The starting design was a 72-residue minibinder modeled against a DUF1801 domain-containing protein from Anaerolineae.

Target: MSEKTQEVDEYLENLAPERQAALAKLRSLVFEVTPDAVETMKYRMPTYEYGDGVLCAFASQKHYMSLYMDTDIVEKHREELTGLSIGKSCIRFKKMDQLPLDTIKRMLEETAQMRRSAV

Starting binder: MKLLSEEEFEELMEKSFSTDPSKEERADIVKKLFGEDPGTIEKILKEYEEYDDKEDFVKFLFVTYKFLKANQ

This is the structural model for those sequences.
Amino acid sequence: MSEKTQEVDEYLENLAPERQAALAKLRSLVFEVTPDAVETMKYRMPTYEYGDGVLCAFASQKHYMSLYMDTDIVEKHREELTGLSIGKSCIRFKKMDQLPLDTIKRMLEETAQMRRSAV
Amino acid sequence: MKLLSEEEFEELMEKSFSTDPSKEERADIVKKLFGEDPGTIEKILKEYEEYDDKEDFVKFLFVTYKFLKANQ
């Protein structure tokens, strides 16, 4: 597995327990899909890079959590993310069980493939 | 029509968010960053107006620029 950073550890530790658990699960899923992902606190949130670009990022916001994913991949999978507030790159959720994790995993896999194939 | 360079993007973000931008200024920022047509810009702005979350908007701009740059 690539390096989990202390800065992201601290970010998660300062969250309410439910949000800490939710974002830690997403963090684990990112590294499951892409062990070589580079983790930073770019943009004041956990951000994951692989190959030539960003893989995903996530944050605890005032009223919800946001998962930011590739714009083309979000559009491709939009109908599989029913019941969620979804923008151009943002998937918003309040509880972890709202996220279809199998779909998110596939979206991460597809994004990682794009970053490996990009020239 | 191309995305801003990383230097131009960072400079624009610094200048644009030194004060709290108005709705019109946010529309101009989206246009400069992404070159989006007016309909797309309106949808983006309406989304963030409904949620009233300025931090989500700033994070959206930063990370979405990087997504688009990677697909370039």

The binder sat with helix 4 across the target's strands. Its F67 packed among target V54, C56, Y68, M69, D70 and S89, while its D56 and helix 3 residue E47 formed salt bridges with target R92. All structures and binding effects described here were computed, and none was tested experimentally. Each candidate was compared with its parent, the best design up to that point.

The K43->A/F62->Y candidate was set against the starting design, and its predicted binding was superior. Binder position 43, in helix 3, made no steady contact as either residue. In helix 4, F62 had packed against target Y43, and tyrosine extended that contact to target K42. Binder V58 also reached target Y43, although binder K59 and K66 each gave up some packing. Broader aromatic coverage may have helped, but the edits were not tested separately. Both were carried forward.

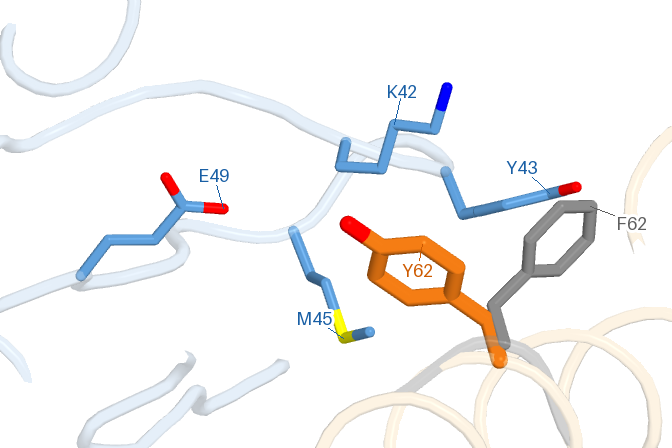
F62->Y near target K42, Y43 and M45, with the old side chain gray, the new one orange and target residues blue. The close-ups each come from a single predicted structure, whose polar contacts are dashed; the text goes by what most predictions agree on, which may be fewer bonds.

With E47->D/F67->N, predicted binding stayed level. The shorter aspartate kept the salt bridge to target R92 but no longer packed against it. Asparagine at binder position 67 surrendered most of the ring's packing, keeping target V54, and hydrogen-bonded to the V54 backbone and to target R115. These polar contacts may have offset the lost packing. The parent was retained.

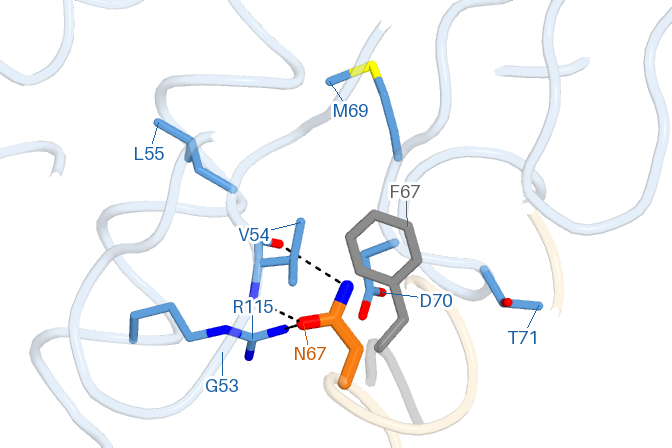
F67->N beside target V54, M69, D70 and R115.

The E55->W edit seemed to hurt modeled binding. Binder E55, in helix 4, had formed a salt bridge with target R44, whereas tryptophan found no steady partner. The bridge between binder E47 and target R92 also disappeared. A large neutral ring was apparently a poor substitute for a charge pair, and the edit was dropped.

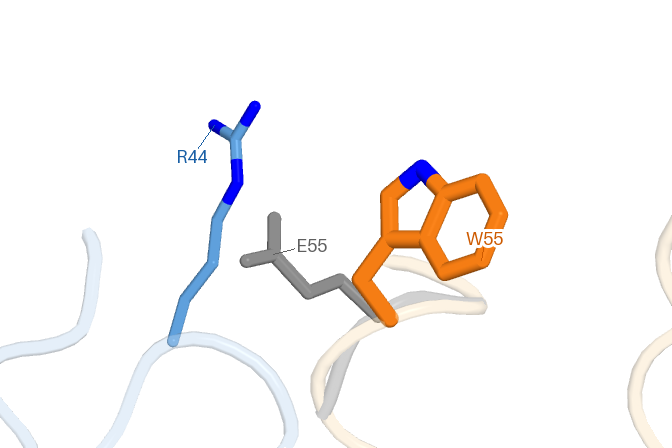
E55->W beside target R44.

Assessed next, D56->E was predicted to outperform the parent. In the parent, this helix 4 aspartate hydrogen-bonded to target Q61, Y64 and Y68 and packed against Q61. Glutamate kept the bond to Y64, packed against both Q61 and Y64, and formed a salt bridge with target R92. Its extra methylene probably let the acid reach the arginine while the chain lay against its neighbors. This candidate became the parent.

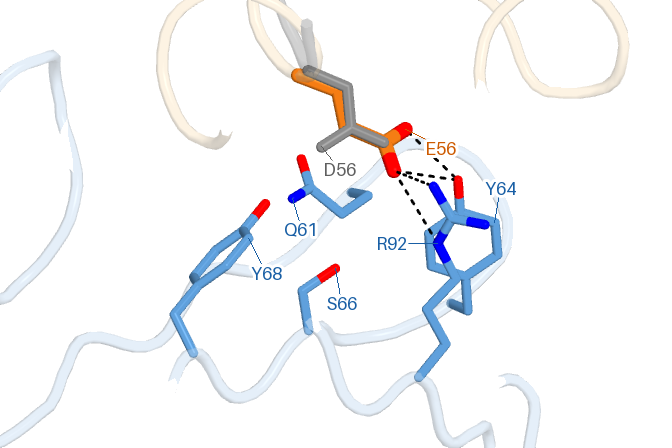
D56->E among target Q61, Y64, S66, Y68 and R92.

For F67->Y, the computed verdict was a large loss. Tyrosine preserved much of the phenylalanine's packing and added hydrogen bonds to the backbone of target L55, Y68 and D70. However, it lost contact with target C56, and binder E47 came away from target R92. Accommodating the hydroxyl may have displaced the binder at a cost the new bonds could not repay. The edit was not kept.

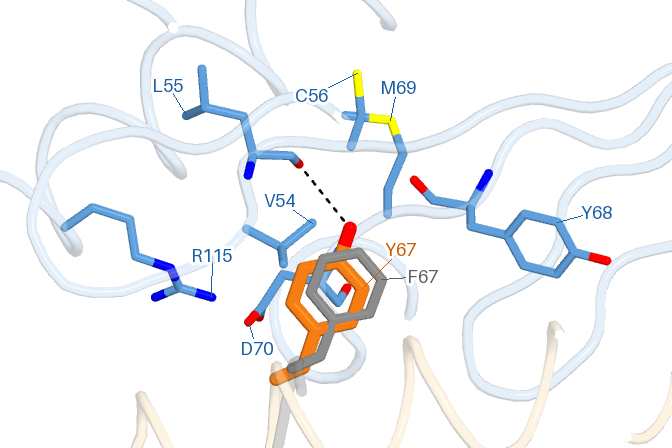
F67->Y among target V54, L55, C56, Y68, M69 and D70.

The E56->D/F67->M candidate was predicted to bind less well than the parent. The restored aspartate held none of the glutamate's contacts with target Q61, Y64 and R92. Methionine still packed against target V54, M69 and D70, but not L55, C56, Y68 or S89. The result agreed with the earlier preference for glutamate, so methionine's share was uncertain. Neither edit was kept.

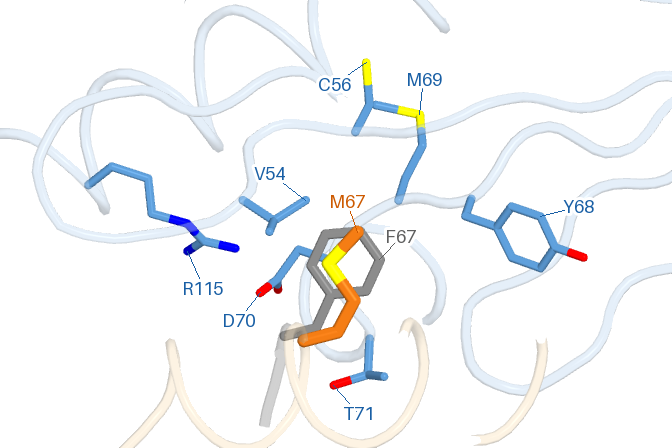
F67->M near target V54, C56, Y68, M69 and D70.

Against the same parent, T40->D/E47->T/K59->D gave far inferior predicted binding. Beforehand, helix 3 residue T40 had grazed target K88, binder E47 had paired with target R92, and helix 4 residue K59 had packed against target M45 and A59. The candidate could not be placed reliably on the target, so its contacts were unknown. Losing both a salt bridge and lysine's long aliphatic stem was a plausible cause, and the parent stood.

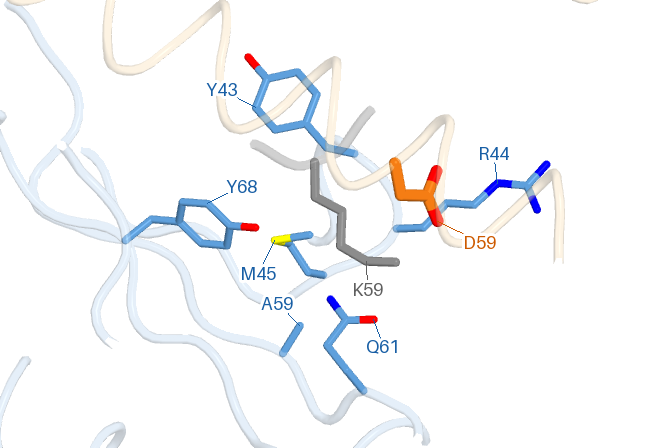
K59->D near target Y43, R44, M45 and A59.

Given K59->R/Y62->W/K66->Y, all in helix 4, modeled binding dropped. Arginine kept target M45 and hydrogen-bonded to target Q61, but lost target A59. Tryptophan kept target Y43 but lost K42. Tyrosine at binder position 66 added target Y43 to the lysine's contact with target V54. The bulkier side chains may have fitted less well, though no single edit could be blamed. All were discarded.

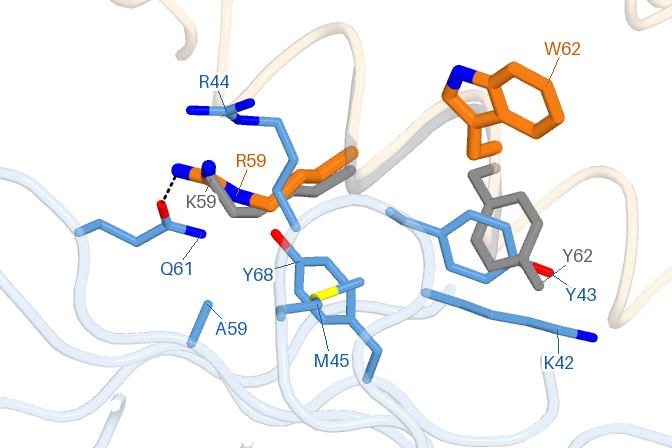
K59->R and Y62->W near target K42, Y43, M45, A59 and Q61.

The K66->T/N71->F edits seemed to hurt predicted binding badly. Threonine still packed against target V54. At the end of helix 4, N71 had hydrogen-bonded to target D70 and R115, whereas phenylalanine only brushed target D70 and D72. A nonpolar ring probably suited this charged patch poorly, although threonine may also have contributed. The parent was unchanged.

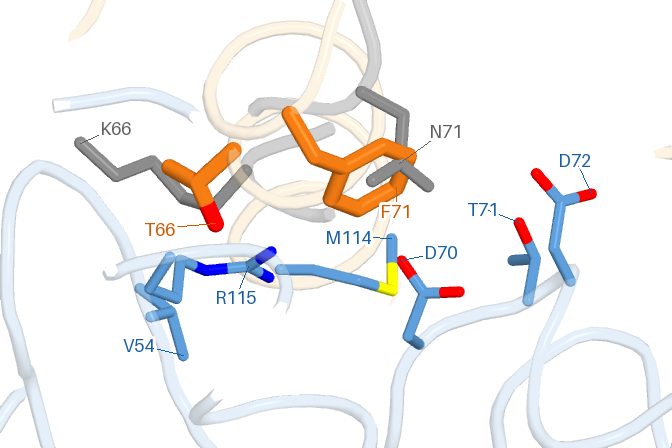
N71->F and K66->T near target V54, D70, D72 and R115.

When F60->L was assessed, the binder outperformed its parent in the model. The helix 4 phenylalanine had made only glancing contact with target Y68 and S89, and leucine did likewise, also grazing target C90. Elsewhere, binder M13 gained packing against target Y43 and binder Y51 engaged target S85 and R92, while binder T64 lost its hydrogen bond to target S89. The local contacts did not explain the gain, though a smaller side chain may have let the binder settle differently. The edit was carried forward.

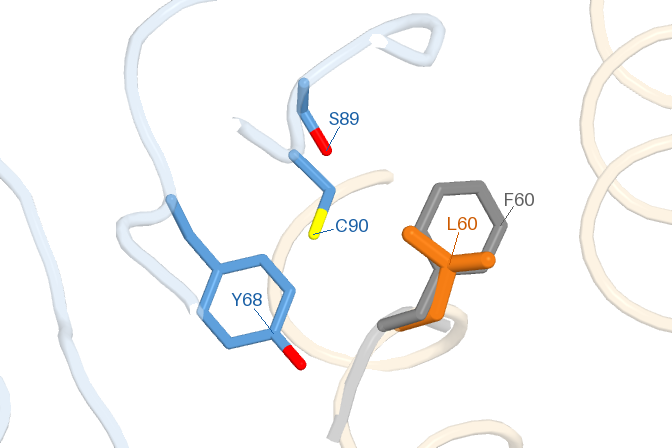
F60->L beside target Y68, S89 and C90.

For K59->Q/K66->E, the predicted verdict was neutral. Glutamine retained the packing against target M45 and the hydrogen bond to target Q61, and traded packing against target A59 and Y68 for a bond to the backbone of target Y43. Glutamate packed against target V54 as lysine had. Neither binder position appeared to need a positive charge, at least in this combination. The parent was retained.

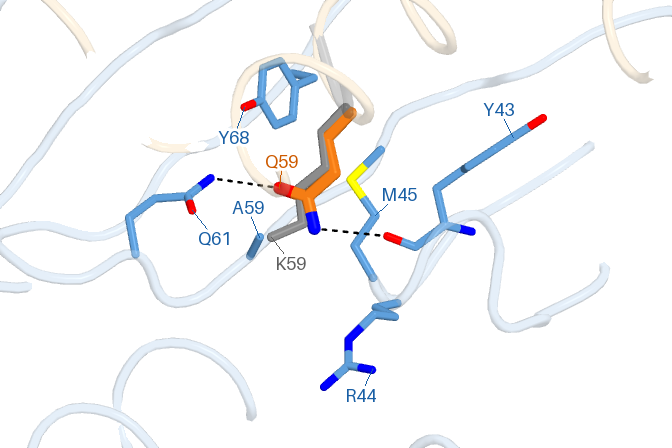
K59->Q near target Y43, M45, A59, Q61 and Y68.

The F67->W candidate was expected to bind the target worse. Tryptophan kept the phenylalanine's partners, added target L55, and hydrogen-bonded to target S89 and the M69 backbone. However, binder T40 lost target K88 and binder V63 lost target M45. As with tyrosine, a larger ring may have gained local contacts by disturbing the fit elsewhere. Phenylalanine stayed.

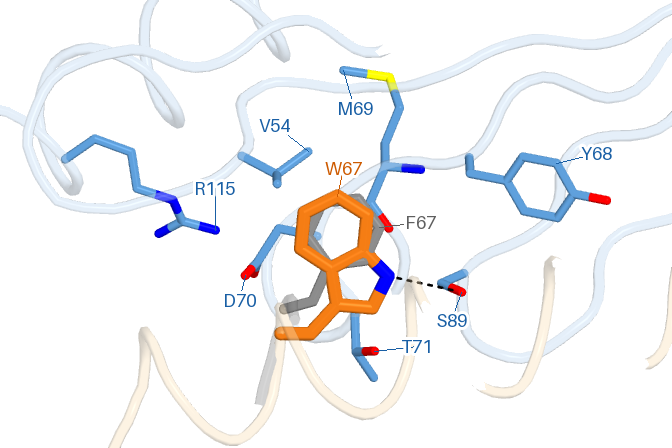
F67->W among target V54, Y68, M69, D70 and S89.

Compared with the parent, D53->K showed inferior computed binding. The aspartate, in the loop before helix 4, had lain just within reach of target Q61, K62 and Y64. Lysine packed against target Y64, while binder V63 lost contact with target M45. Reversing the charge near target K62 may have been electrostatically unfavorable, and the edit was dropped.

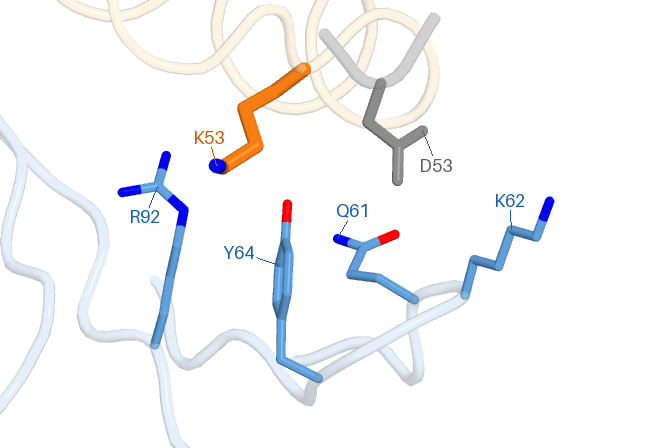
D53->K near target Q61, K62, Y64 and R92.

With E47->L, predicted binding fell sharply. The glutamate had packed against target G87, hydrogen-bonded to the backbone of target K88 and formed a salt bridge with target R92. Leucine only packed against R92, and several contacts elsewhere lapsed. Together with the tolerated aspartate, this suggested that the carboxylate was what mattered at this position. Glutamate was kept.

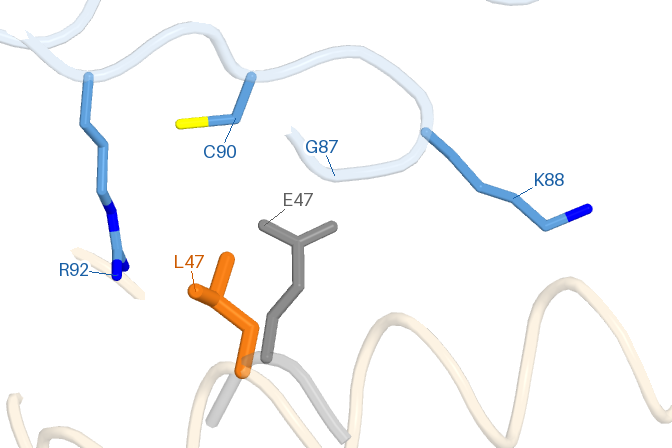
E47->L beside target G87, K88 and R92.

The K66->F edit appeared to do considerable harm to modeled binding. Both side chains packed against target V54, and no other contact changed, so the contacts did not account for the loss. The earlier tyrosine and threonine candidates had also fared worse, albeit with other edits, which hinted that a long, flexible, polar residue suited this position. The parent stood.

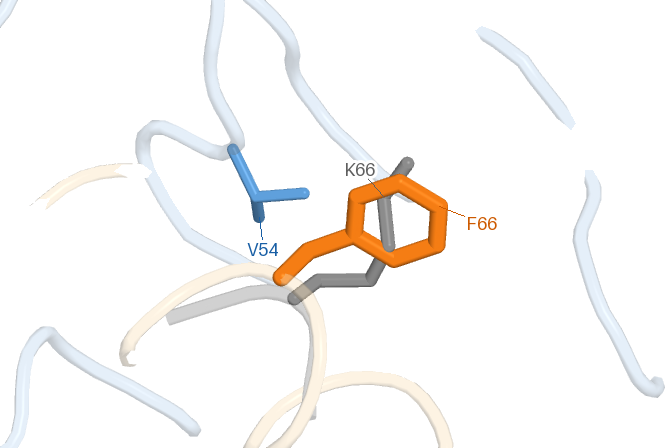
K66->F beside target V54.

On assessment, E47->T/D53->F was predicted to underperform the parent. Threonine lost the glutamate's contacts with target G87 and K88 and merely skimmed R92, while phenylalanine made only faint contact with target Y64. Binder L60 and T64 gained contacts with target Y68 and S89, respectively, but these apparently did not compensate for removing two acids near basic target residues. Neither edit was kept.

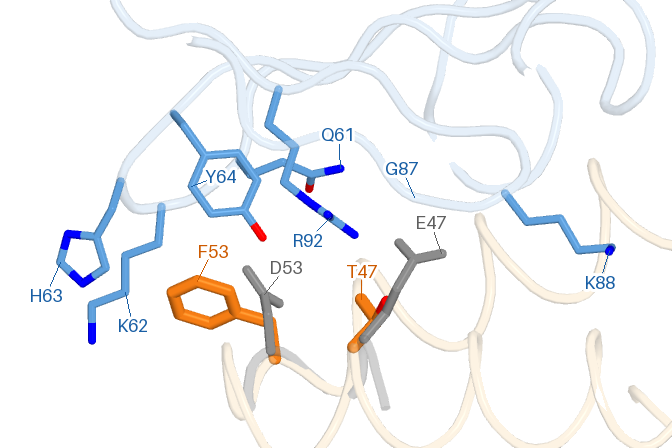
E47->T and D53->F near target K62, Y64, K88 and R92.

For T40->M/Y48->T/K66->E, the computed verdict was a gain. Methionine packed against target K88 as threonine had, and glutamate preserved the contact with target V54. Binder position 48, in helix 3, had no steady target contact before or after. Elsewhere, binder D52 formed a salt bridge with target K62, binder L60 packed against target Y68 and binder T64 bonded to target S89, while binder Y51 lost its contacts. The benefit may have come from this rearrangement and could not be assigned to one edit. All three were carried forward.

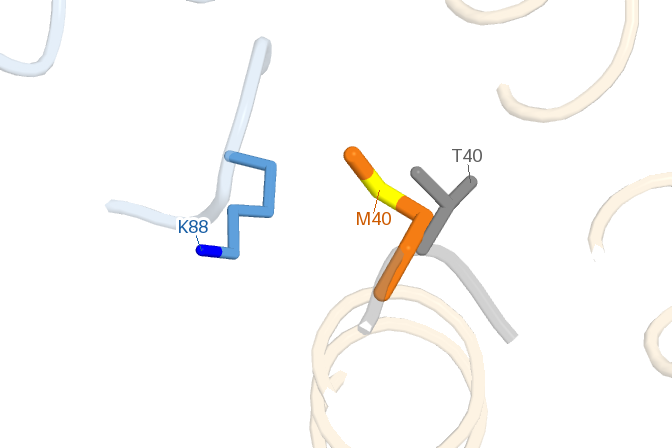
T40->M beside target K88.

This last candidate was the best overall, with a confidently modeled interface and far better predicted binding than the starting design. It carried T40->M/K43->A/Y48->T/D56->E/F60->L/F62->Y/K66->E.

Final binder: MKLLSEEEFEELMEKSFSTDPSKEERADIVKKLFGEDPGMIEAILKETEEYDDKEEFVKLLYVTYEFLKANQ

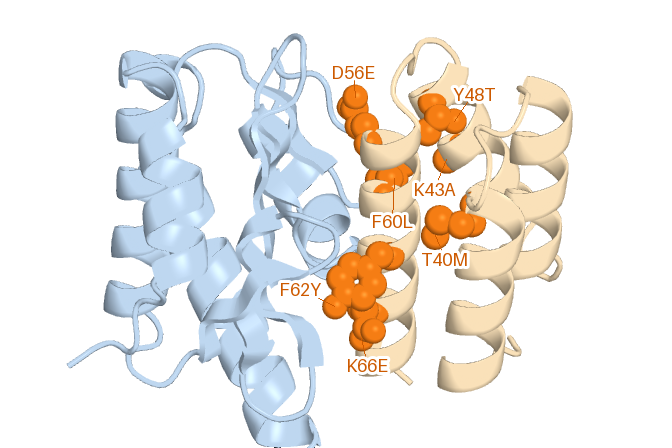
The final complex, with the target pale blue, the binder pale orange and side chains that differ from the start shown as orange spheres.

Overall, the predictions favored a binder that packed helix 4 against the target's strands and presented acids to the surrounding basic residues. Phenylalanine at binder position 67 suited the site formed by target V54, Y68, M69, D70 and S89, where tyrosine and tryptophan did worse despite added hydrogen bonds. Binder position 47 favored an acid facing target R92, position 55 a glutamate facing target R44, and position 56 glutamate over aspartate against target Q61 and Y64. Leucine was preferred to phenylalanine at binder position 60.

With less certainty, since the evidence came from combined edits, the models favored tyrosine at binder position 62 against target K42 and Y43, lysine or glutamine at 59 against target M45, glutamate or lysine at 66 against target V54, and asparagine at 71 beside target D70. They argued against removing the acids at binder positions 47, 53 and 55, enlarging the ring at 67, or introducing aromatic residues at 66 and, more tentatively, 71.